# Designing a nanobody against Cas2, swap by swap

The target is the CRISPR-associated endoribonuclease Cas2 from Pseudomonadota: MSALYLVVISYDIAHPKRLNRVAKVLETAGVRVQKSVFECGLTPDGLIALRLRLRRLINPQEDHILITPVCGRCRYHIQWQGKIPGAPNAPYWIV

The starting nanobody, numbered sequentially along its chain: QVQLQESGGGLVQAGGSLRLSCAASGNIDRDDIMGWYRQAPGKEREFVAGIDYDGFTLYADSVKGRFTISRDNAKNTVYLQMNSLKPEDTAVYYCAVIKGGGVAISNVKSYWGQGTQVTVSS

The two are predicted to dock like this:
């Protein structure tokens, strides 16, 4: 499988050290689009590696990670309101 | 480079069990994931189960509760215990290593064995 999947990863991590570690891992997988939300383009194997790496970092009784696959056609319908991440320090908007 | 050799496949009746083994040789790091994929005729290869060096596991929903992955780090060997087998489990099962150490998640690379046939008769 060589296709990249778009996944949106949002998280709610209770402790600052775990929060920082989760964010650092996600920075290797994708682009931060909100405070606790990343967009990641991953192969199926990349997603497996990411899931296991995150599982080692979180406390499942306190922390939550939501992984939402976005189909190829659906990504063209994503809409934004408010402050737009396409500012100079958020190049995600320049596609 | 990593080389993988699967064993333990065969023919079994529905409801039966099989245990697959896969010995890895070559460079296996602590950040690498070992696992199993399968490919049924006419279908895409799909993830079955994975395990990291520390024993954390992931399973596909279709096999959760029936299959158990385990790993012997001293032997660089991964096992897949398959219970309550169904005809839908019929496939070639591939051992895999996902190299994740030192690289961005978006750039991980997988190595595959040659596969072992599992056939579950109805």
């Amino acid at each position: 499988m060589s296709a990249l999947y778009l996944v949106v990863i949002s998280y709610d991590i209770a402790h600052p050290k775990r929060l920082n570690r989760v964010a650092k891992v996600l920075e290797t997988a994708g682009v931060r689009v909100q405070k606790s939300v990343f967009e990641c383009g991953l192969t199926p194997d990349g997603l497996i590696a990411l899931r296991l790496r995150l599982r080692r970092l979180i406390n499942p009784q306190e922390d939550h990670i939501l992984i939402t696959p976005v189909c190829g056609r659906c990504r063209y319908h994503i809409q934004w309101q408010g402050k737009i991440p396409g500012a100079p320090n958020a190049p995600y908007w320049i596609v | 480079q990593v080389q993988l050799q699967e064993s333990g496949g065969g023919l079994v009746q529905a409801g039966g069990s099989l245990r697959l083994s896969c010995a890895a040789s070559g460079n296996i790091d602590r950040d690498d994931i070992m696992g199993w994929y399968r490919q049924a005729p006419g279908k895409e290869r799909e993830f079955v189960a994975g395990i990291d060096y520390d024993g954390f596991t992931l399973y596909a929903d279709s096999v959760k509760g029936r299959f158990t992955i385990s790993r012997d780090n001293a032997k660089n060997t991964v096992y897949l215990q398959m219970n309550s087998l169904k005809p839908e489990d019929t496939a070639v099962y591939y051992c895999a290593v996902i190299k994740g150490g030192g690289v961005a998640i978006s750039n991980v690379k997988s190595y595959w064995g040659q596969g072992t046939q599992v056939t579950v008769s109805s």

All structures here are computed, so read every effect on binding as a prediction, not a measurement.

## Step 1: I105F

Problem: Compared with the starting design, does I105F in CDR3 improve predicted binding?

Solution: Yes, it improves. Like isoleucine, the phenylalanine lies against target A29, G46, A49 and L50. It gives up target R53 and a backbone hydrogen bond with T28, but reaches L42. Elsewhere, binder D31 gains a salt bridge to target R56, and binder V108 meets target G46. The larger ring probably fills this nonpolar patch better. This variant becomes the parent, the design on which further swaps are made.

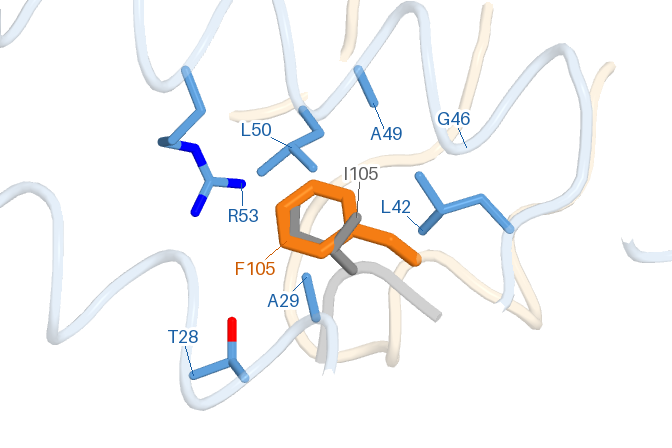
I105F beside target A29, L42, A49 and L50, with the old side chain gray, the new one orange and target residues blue. Here and below, any dashes link polar atoms that lie close in one sampled model; the discussion ignores those that don't recur across predictions.

## Step 2: F56Y, V103G, A104S, S110T

Problem: What is the predicted binding consequence of F56Y in CDR2 with V103G, A104S and S110T in CDR3?

Solution: Improvement. Binder Y56 keeps the old ring's contact with target R56 but leaves R55, and binder T110 preserves the hydrogen bond to target D45. Binder G103 only grazes target T28, while position 104 still has no stable partner. Binder F105 trades target G46 for R53, and binder D31 and G100 lose their polar links to the target. These contacts do not explain the gain. All four swaps enter the parent.

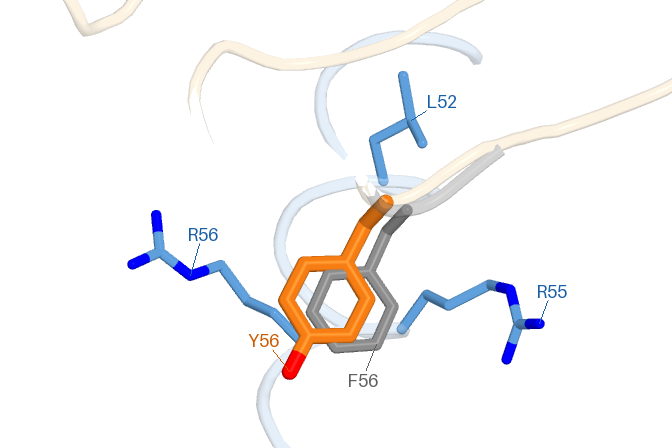
F56Y beside target L52, R55 and R56.

## Step 3: G50L, D54Y, L58D

Problem: Would G50L, D54Y and L58D in CDR2 tighten or loosen the modelled grip?

Solution: Loosen it. Binder Y54 still touches target R56 but cannot keep aspartate's salt bridge. Binder D58 forms one with target R51 and stays on L52, yet loses leucine's contact with I48. The binder's new L50 meets target I48, while binder I98 leaves it. A charge beside nonpolar side chains, or crowding at position 50, may be the cost. The parent stays.

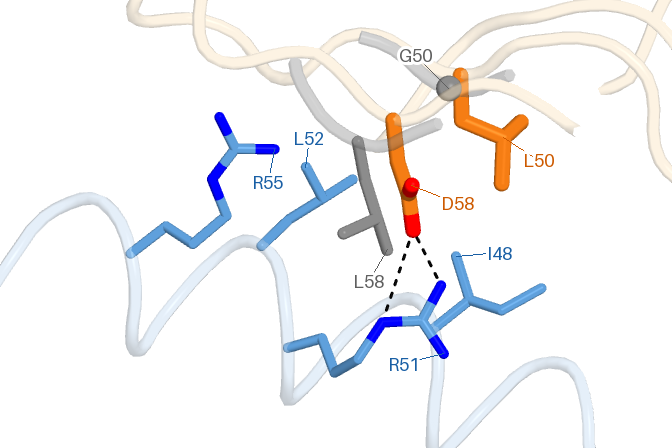
L58D and G50L with target I48, R51, L52 and R55.

## Step 4: D54T, Y56R, T57V, G103S

Problem: Are D54T, Y56R and T57V in CDR2, with G103S in CDR3, a gain or a loss for predicted binding?

Solution: Seemingly neither; a wash. Binder T54 and R56 both rest against target R56. The salt bridge from position 54 disappears, but binder D31 forms one with the same arginine, perhaps compensating. Binder V57 keeps the backbone hydrogen bond to target R55, so that bond appears not to need threonine's hydroxyl. None of the swaps is kept.

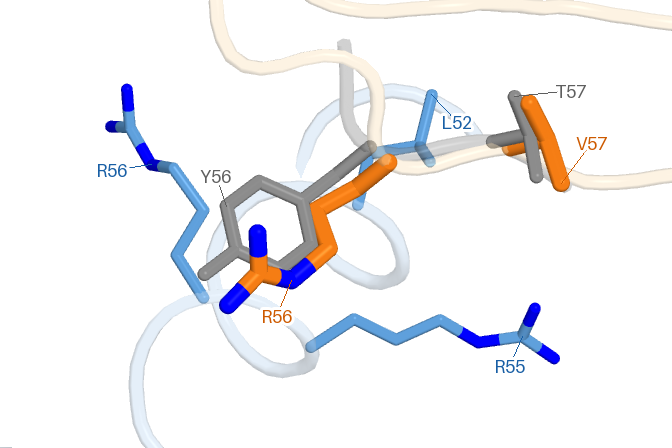
Y56R and T57V near target L52, R55 and R56.

## Step 5: G50S, T57S, L58M

Problem: Do the CDR2 swaps G50S, T57S and L58M improve on the parent's predicted binding?

Solution: No, it declines sharply. Binder M58 covers target I48, R51 and L52 as leucine does, and binder S50 makes only glancing contact. The clearest loss is the backbone hydrogen bond from binder position 57 to target R55. Threonine and valine both branch near the backbone and may hold it in shape better than serine, though the other swaps could share the blame. The parent is unchanged.

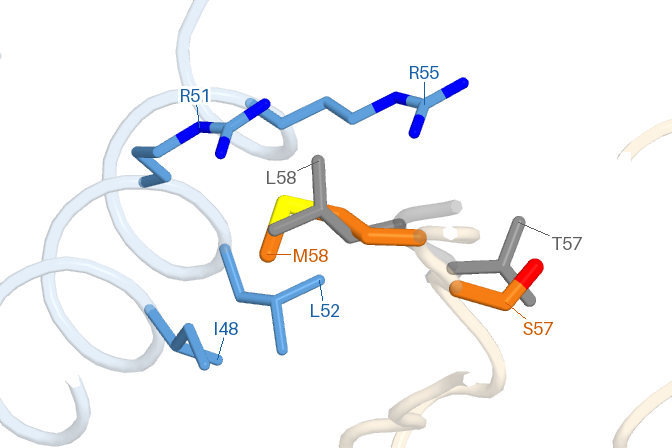
L58M and T57S with target I48, R51, L52 and R55.

## Step 6: L58F, F105Y

Problem: Which word describes the computed binding effect of L58F in CDR2 and F105Y in CDR3?

Solution: Decline. Binder F58 holds target R51 and L52 but loses I48. Binder Y105 exchanges target V25 and R53 for L42, G46 and a backbone hydrogen bond with T43. Binder T57 and V108 also lose target R55 and D45, respectively, suggesting that the bulkier side chains shift how the nanobody sits. Both swaps are dropped.

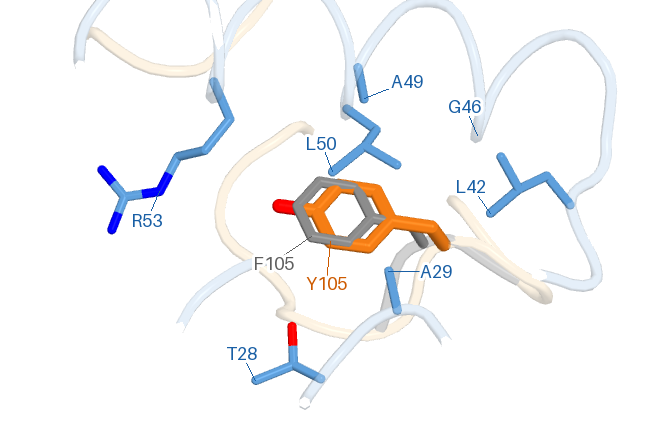
F105Y among target A29, L42, G46, A49, L50 and R53.

## Step 7: Y56H, L58P, S106N, T110S

Problem: Would Y56H and L58P in CDR2, with S106N and T110S in CDR3, tighten or loosen the predicted grip?

Solution: Loosen it greatly. Of leucine's partners, binder P58 retains only target L52, and its neighbor T57 loses the hydrogen bond to target R55. Proline's constrained backbone plausibly distorts this stretch. Binder H56 touches target R55 instead of R56. The CDR3 swaps change little locally: N106 stays peripheral and S110 still bonds to target D45. The parent stands.

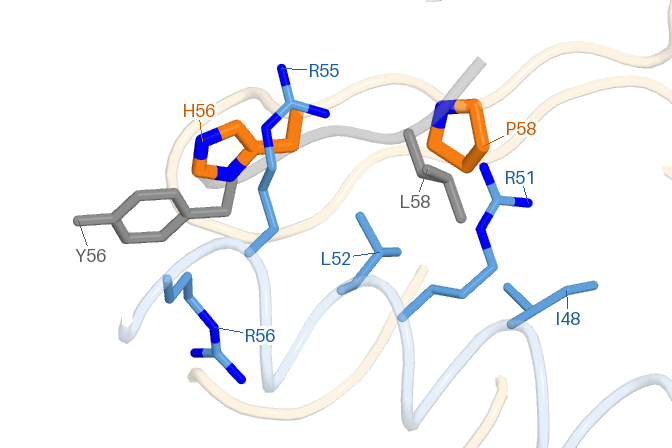
L58P and Y56H beside target I48, R51, L52, R55 and R56.

## Step 8: I33R, D54K, F105K, S106A

Problem: Is the combination of I33R, D54K, F105K and S106A, spanning all three CDRs, a predicted gain or loss?

Solution: Seemingly a heavy loss. The variant cannot be placed reliably on Cas2, so only the parent's contacts offer clues. There, binder I33 touches target A49 and L52, binder F105 fills a largely nonpolar patch, and binder D54 pairs with target R56. The swaps would probably bury positive charges and turn an attraction into repulsion. They are discarded.

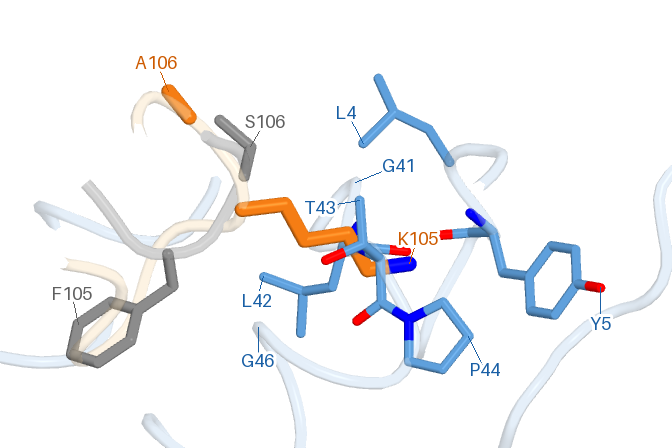
F105K and S106A, laid onto the parent's pose, near target L4, G41, L42, T43 and G46.

## Step 9: I51F, Y56W, L58Y, S106A

Problem: Does predicted binding improve with I51F, Y56W and L58Y in CDR2, plus S106A in CDR3?

Solution: No, it falls steeply, and no dependable bound arrangement emerges. In the parent, binder L58 fits against target I48, R51 and L52, and binder Y56 against target R56, while the binder's I51 and S106 hardly engage. Enlarging three CDR2 side chains together may overcrowd the surface facing the target helix. The parent carries on.

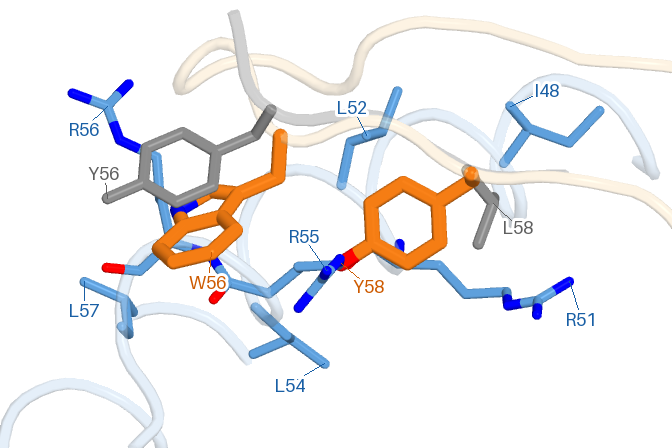
L58Y and Y56W, superimposed on the parent's pose, with target I48, R51, L52, R55 and R56.

## Step 10: Y56F, L58F, I98Y

Problem: What do Y56F and L58F in CDR2 and I98Y in CDR3 mean for expected binding?

Solution: Decline, and a large one. The modelled placement is too uncertain to give contacts. Phenylalanine at binder position 56 is tolerated in the starting design, so suspicion falls on the other swaps. Binder L58 and I98 both touch target I48, where two aromatic rings may not fit. Nothing is carried forward.

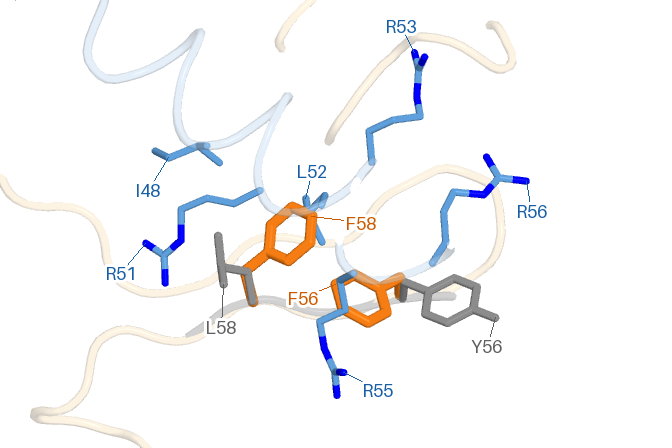
L58F and Y56F, laid onto the parent's pose, beside target I48, R51, L52, R55 and R56.

## Step 11: D54E, F105L

Problem: Would D54E in CDR2 and F105L in CDR3 tighten or loosen the computed grip?

Solution: Neither, likely. Binder E54 keeps the negative charge but merely brushes target R56, without the salt bridge. Binder L105 retains target A29 and L50, loses V25, A49 and R53, and recovers the backbone hydrogen bond with T28. Binder S106 also bonds to the backbone of target G41. The new hydrogen bonds may offset the losses, and the parent remains.

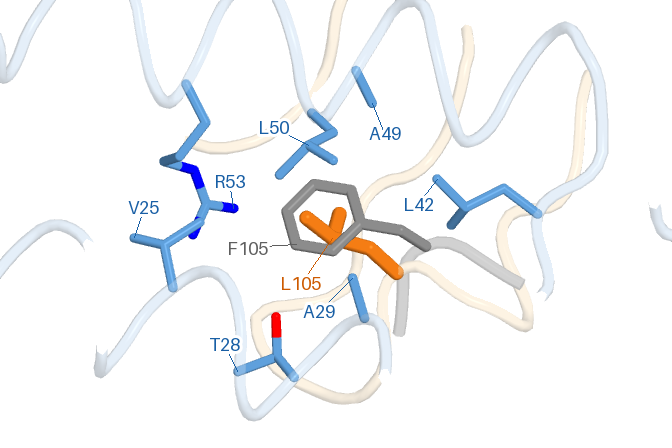
F105L among target V25, T28, A29, A49, L50 and R53.

## Step 12: L58Y, I98Y, V108R

Problem: Is L58Y in CDR2, with I98Y and V108R in CDR3, a gain or a loss for modelled binding?

Solution: Seemingly a large loss, with no trustworthy complex to inspect. In the parent, these three aliphatic side chains cover the target helix from D45 to L52. Arginine at binder position 108 might seem a match for target D45, but it may not fit where valine does, and aromatic rings may again crowd target I48. The swaps are set aside.

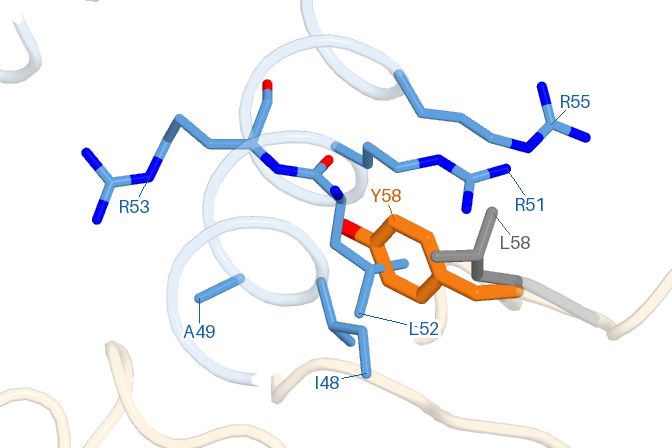
L58Y, superimposed on the parent's pose, near target I48, R51, L52 and R55.

## Step 13: D52S, G100L, S106G

Problem: Against the parent, do D52S in CDR2 and G100L and S106G in CDR3 improve predicted binding?

Solution: Yes, it improves. All three make only faint contact. Binder S52 stays near target L52 but no longer skims R56, binder L100 newly approaches target A49 and R53, and binder G106 remains by target L4, G41 and L42. Such small changes leave the gain unexplained. The three swaps join the parent together.

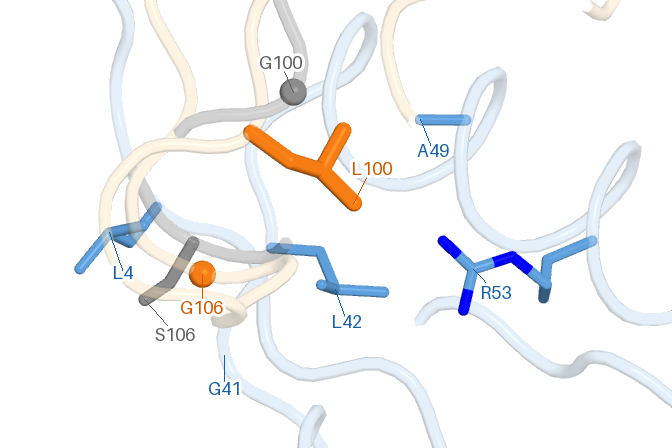
S106G and G100L with target L4, G41, L42, A49 and R53.

## Step 14: I33V, G106R

Problem: What verdict sums up the predicted binding effect of I33V in CDR1 and G106R in CDR3?

Solution: Improvement. The smaller binder V33 retains target A49 and L52. Binder R106 settles against target A29, whereas glycine scarcely reaches the surface. No salt bridge appears, so arginine may contribute through its long side chain more than its charge, although neither swap is tested alone. Both pass into the parent.

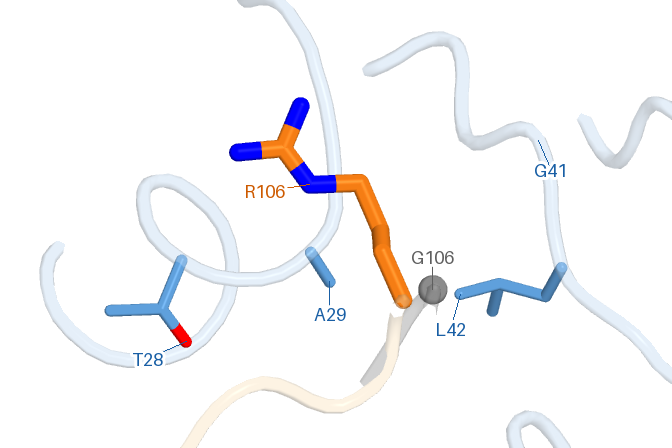
G106R beside target T28, A29, G41 and L42.

## Step 15: Y56L

Problem: Would Y56L in CDR2 tighten or loosen the expected grip?

Solution: Probably neither. Leucine lies against target R55 and R56, just as tyrosine does in the current parent. Contact with these arginines seems to need neither an aromatic ring nor a hydroxyl. The parent keeps Y56.

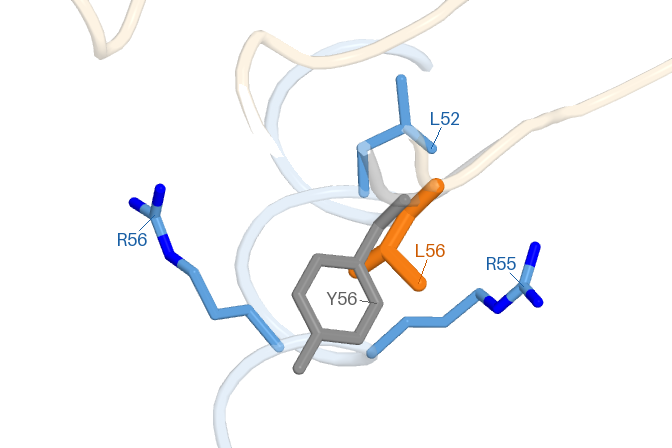
Y56L next to target L52, R55 and R56.

## Step 16: G50I

Problem: Is G50I in CDR2 a gain or a loss for predicted binding?

Solution: Seemingly a loss. Where glycine only skims target L52, isoleucine presses against both I48 and L52. However, binder L58 and I98 lose target I48, and binder V33 loses target A49. The added bulk appears to wedge these partners apart, outweighing new contacts from binder S52 and F105. The parent keeps G50.

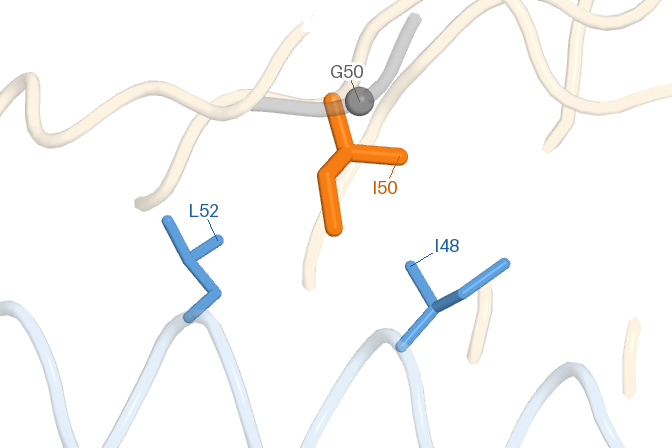
G50I with target I48 and L52.

## What Cas2 wants from a binder

The best design comes from step 14 and is predicted to bind far better than the start, with a confidently modelled interface. It carries I33V, D52S, F56Y, G100L, V103G, A104S, I105F, S106R and S110T.

Its sequence is: QVQLQESGGGLVQAGGSLRLSCAASGNIDRDDVMGWYRQAPGKEREFVAGISYDGYTLYADSVKGRFTISRDNAKNTVYLQMNSLKPEDTAVYYCAVIKLGGGSFRNVKTYWGQGTQVTVSS

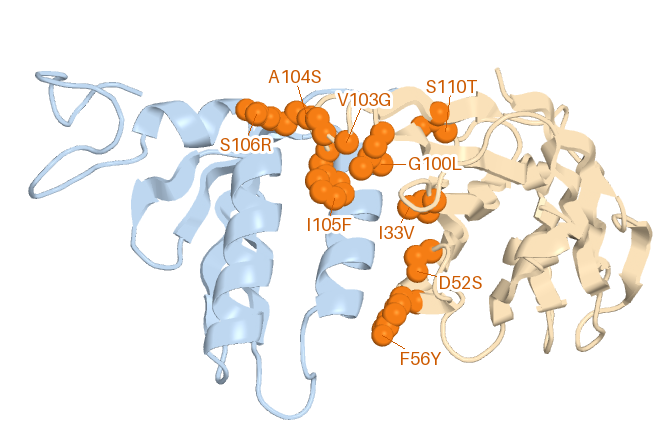
The final complex, with Cas2 pale blue, the nanobody pale orange and side chains that differ from the start as orange spheres.

The predictions favor nonpolar side chains of moderate size along the target helix bearing I48, A49 and L52. The binder supplies V33, L58, I98 and V108, with framework F47 alongside and G50 leaving room. Binder position 105 suits a large hydrophobic residue for the patch around target A29, A49 and L50. Phenylalanine there is the only gain traced to a single swap.

Polar contacts surround this core. Binder Y37 and T110 hydrogen-bond to target D45, binder D31 and D54 pair with target R53 and R56, respectively, and binder T57 makes a backbone hydrogen bond to target R55. Binder position 56 accepts tyrosine or leucine, and position 54 shows some tolerance.

The predictions argue against bulk at binder position 50, paired aromatic rings around target I48 and charges in the nonpolar core. They also favor keeping binder L58: every variant that replaces it fares worse, though always in company with other swaps.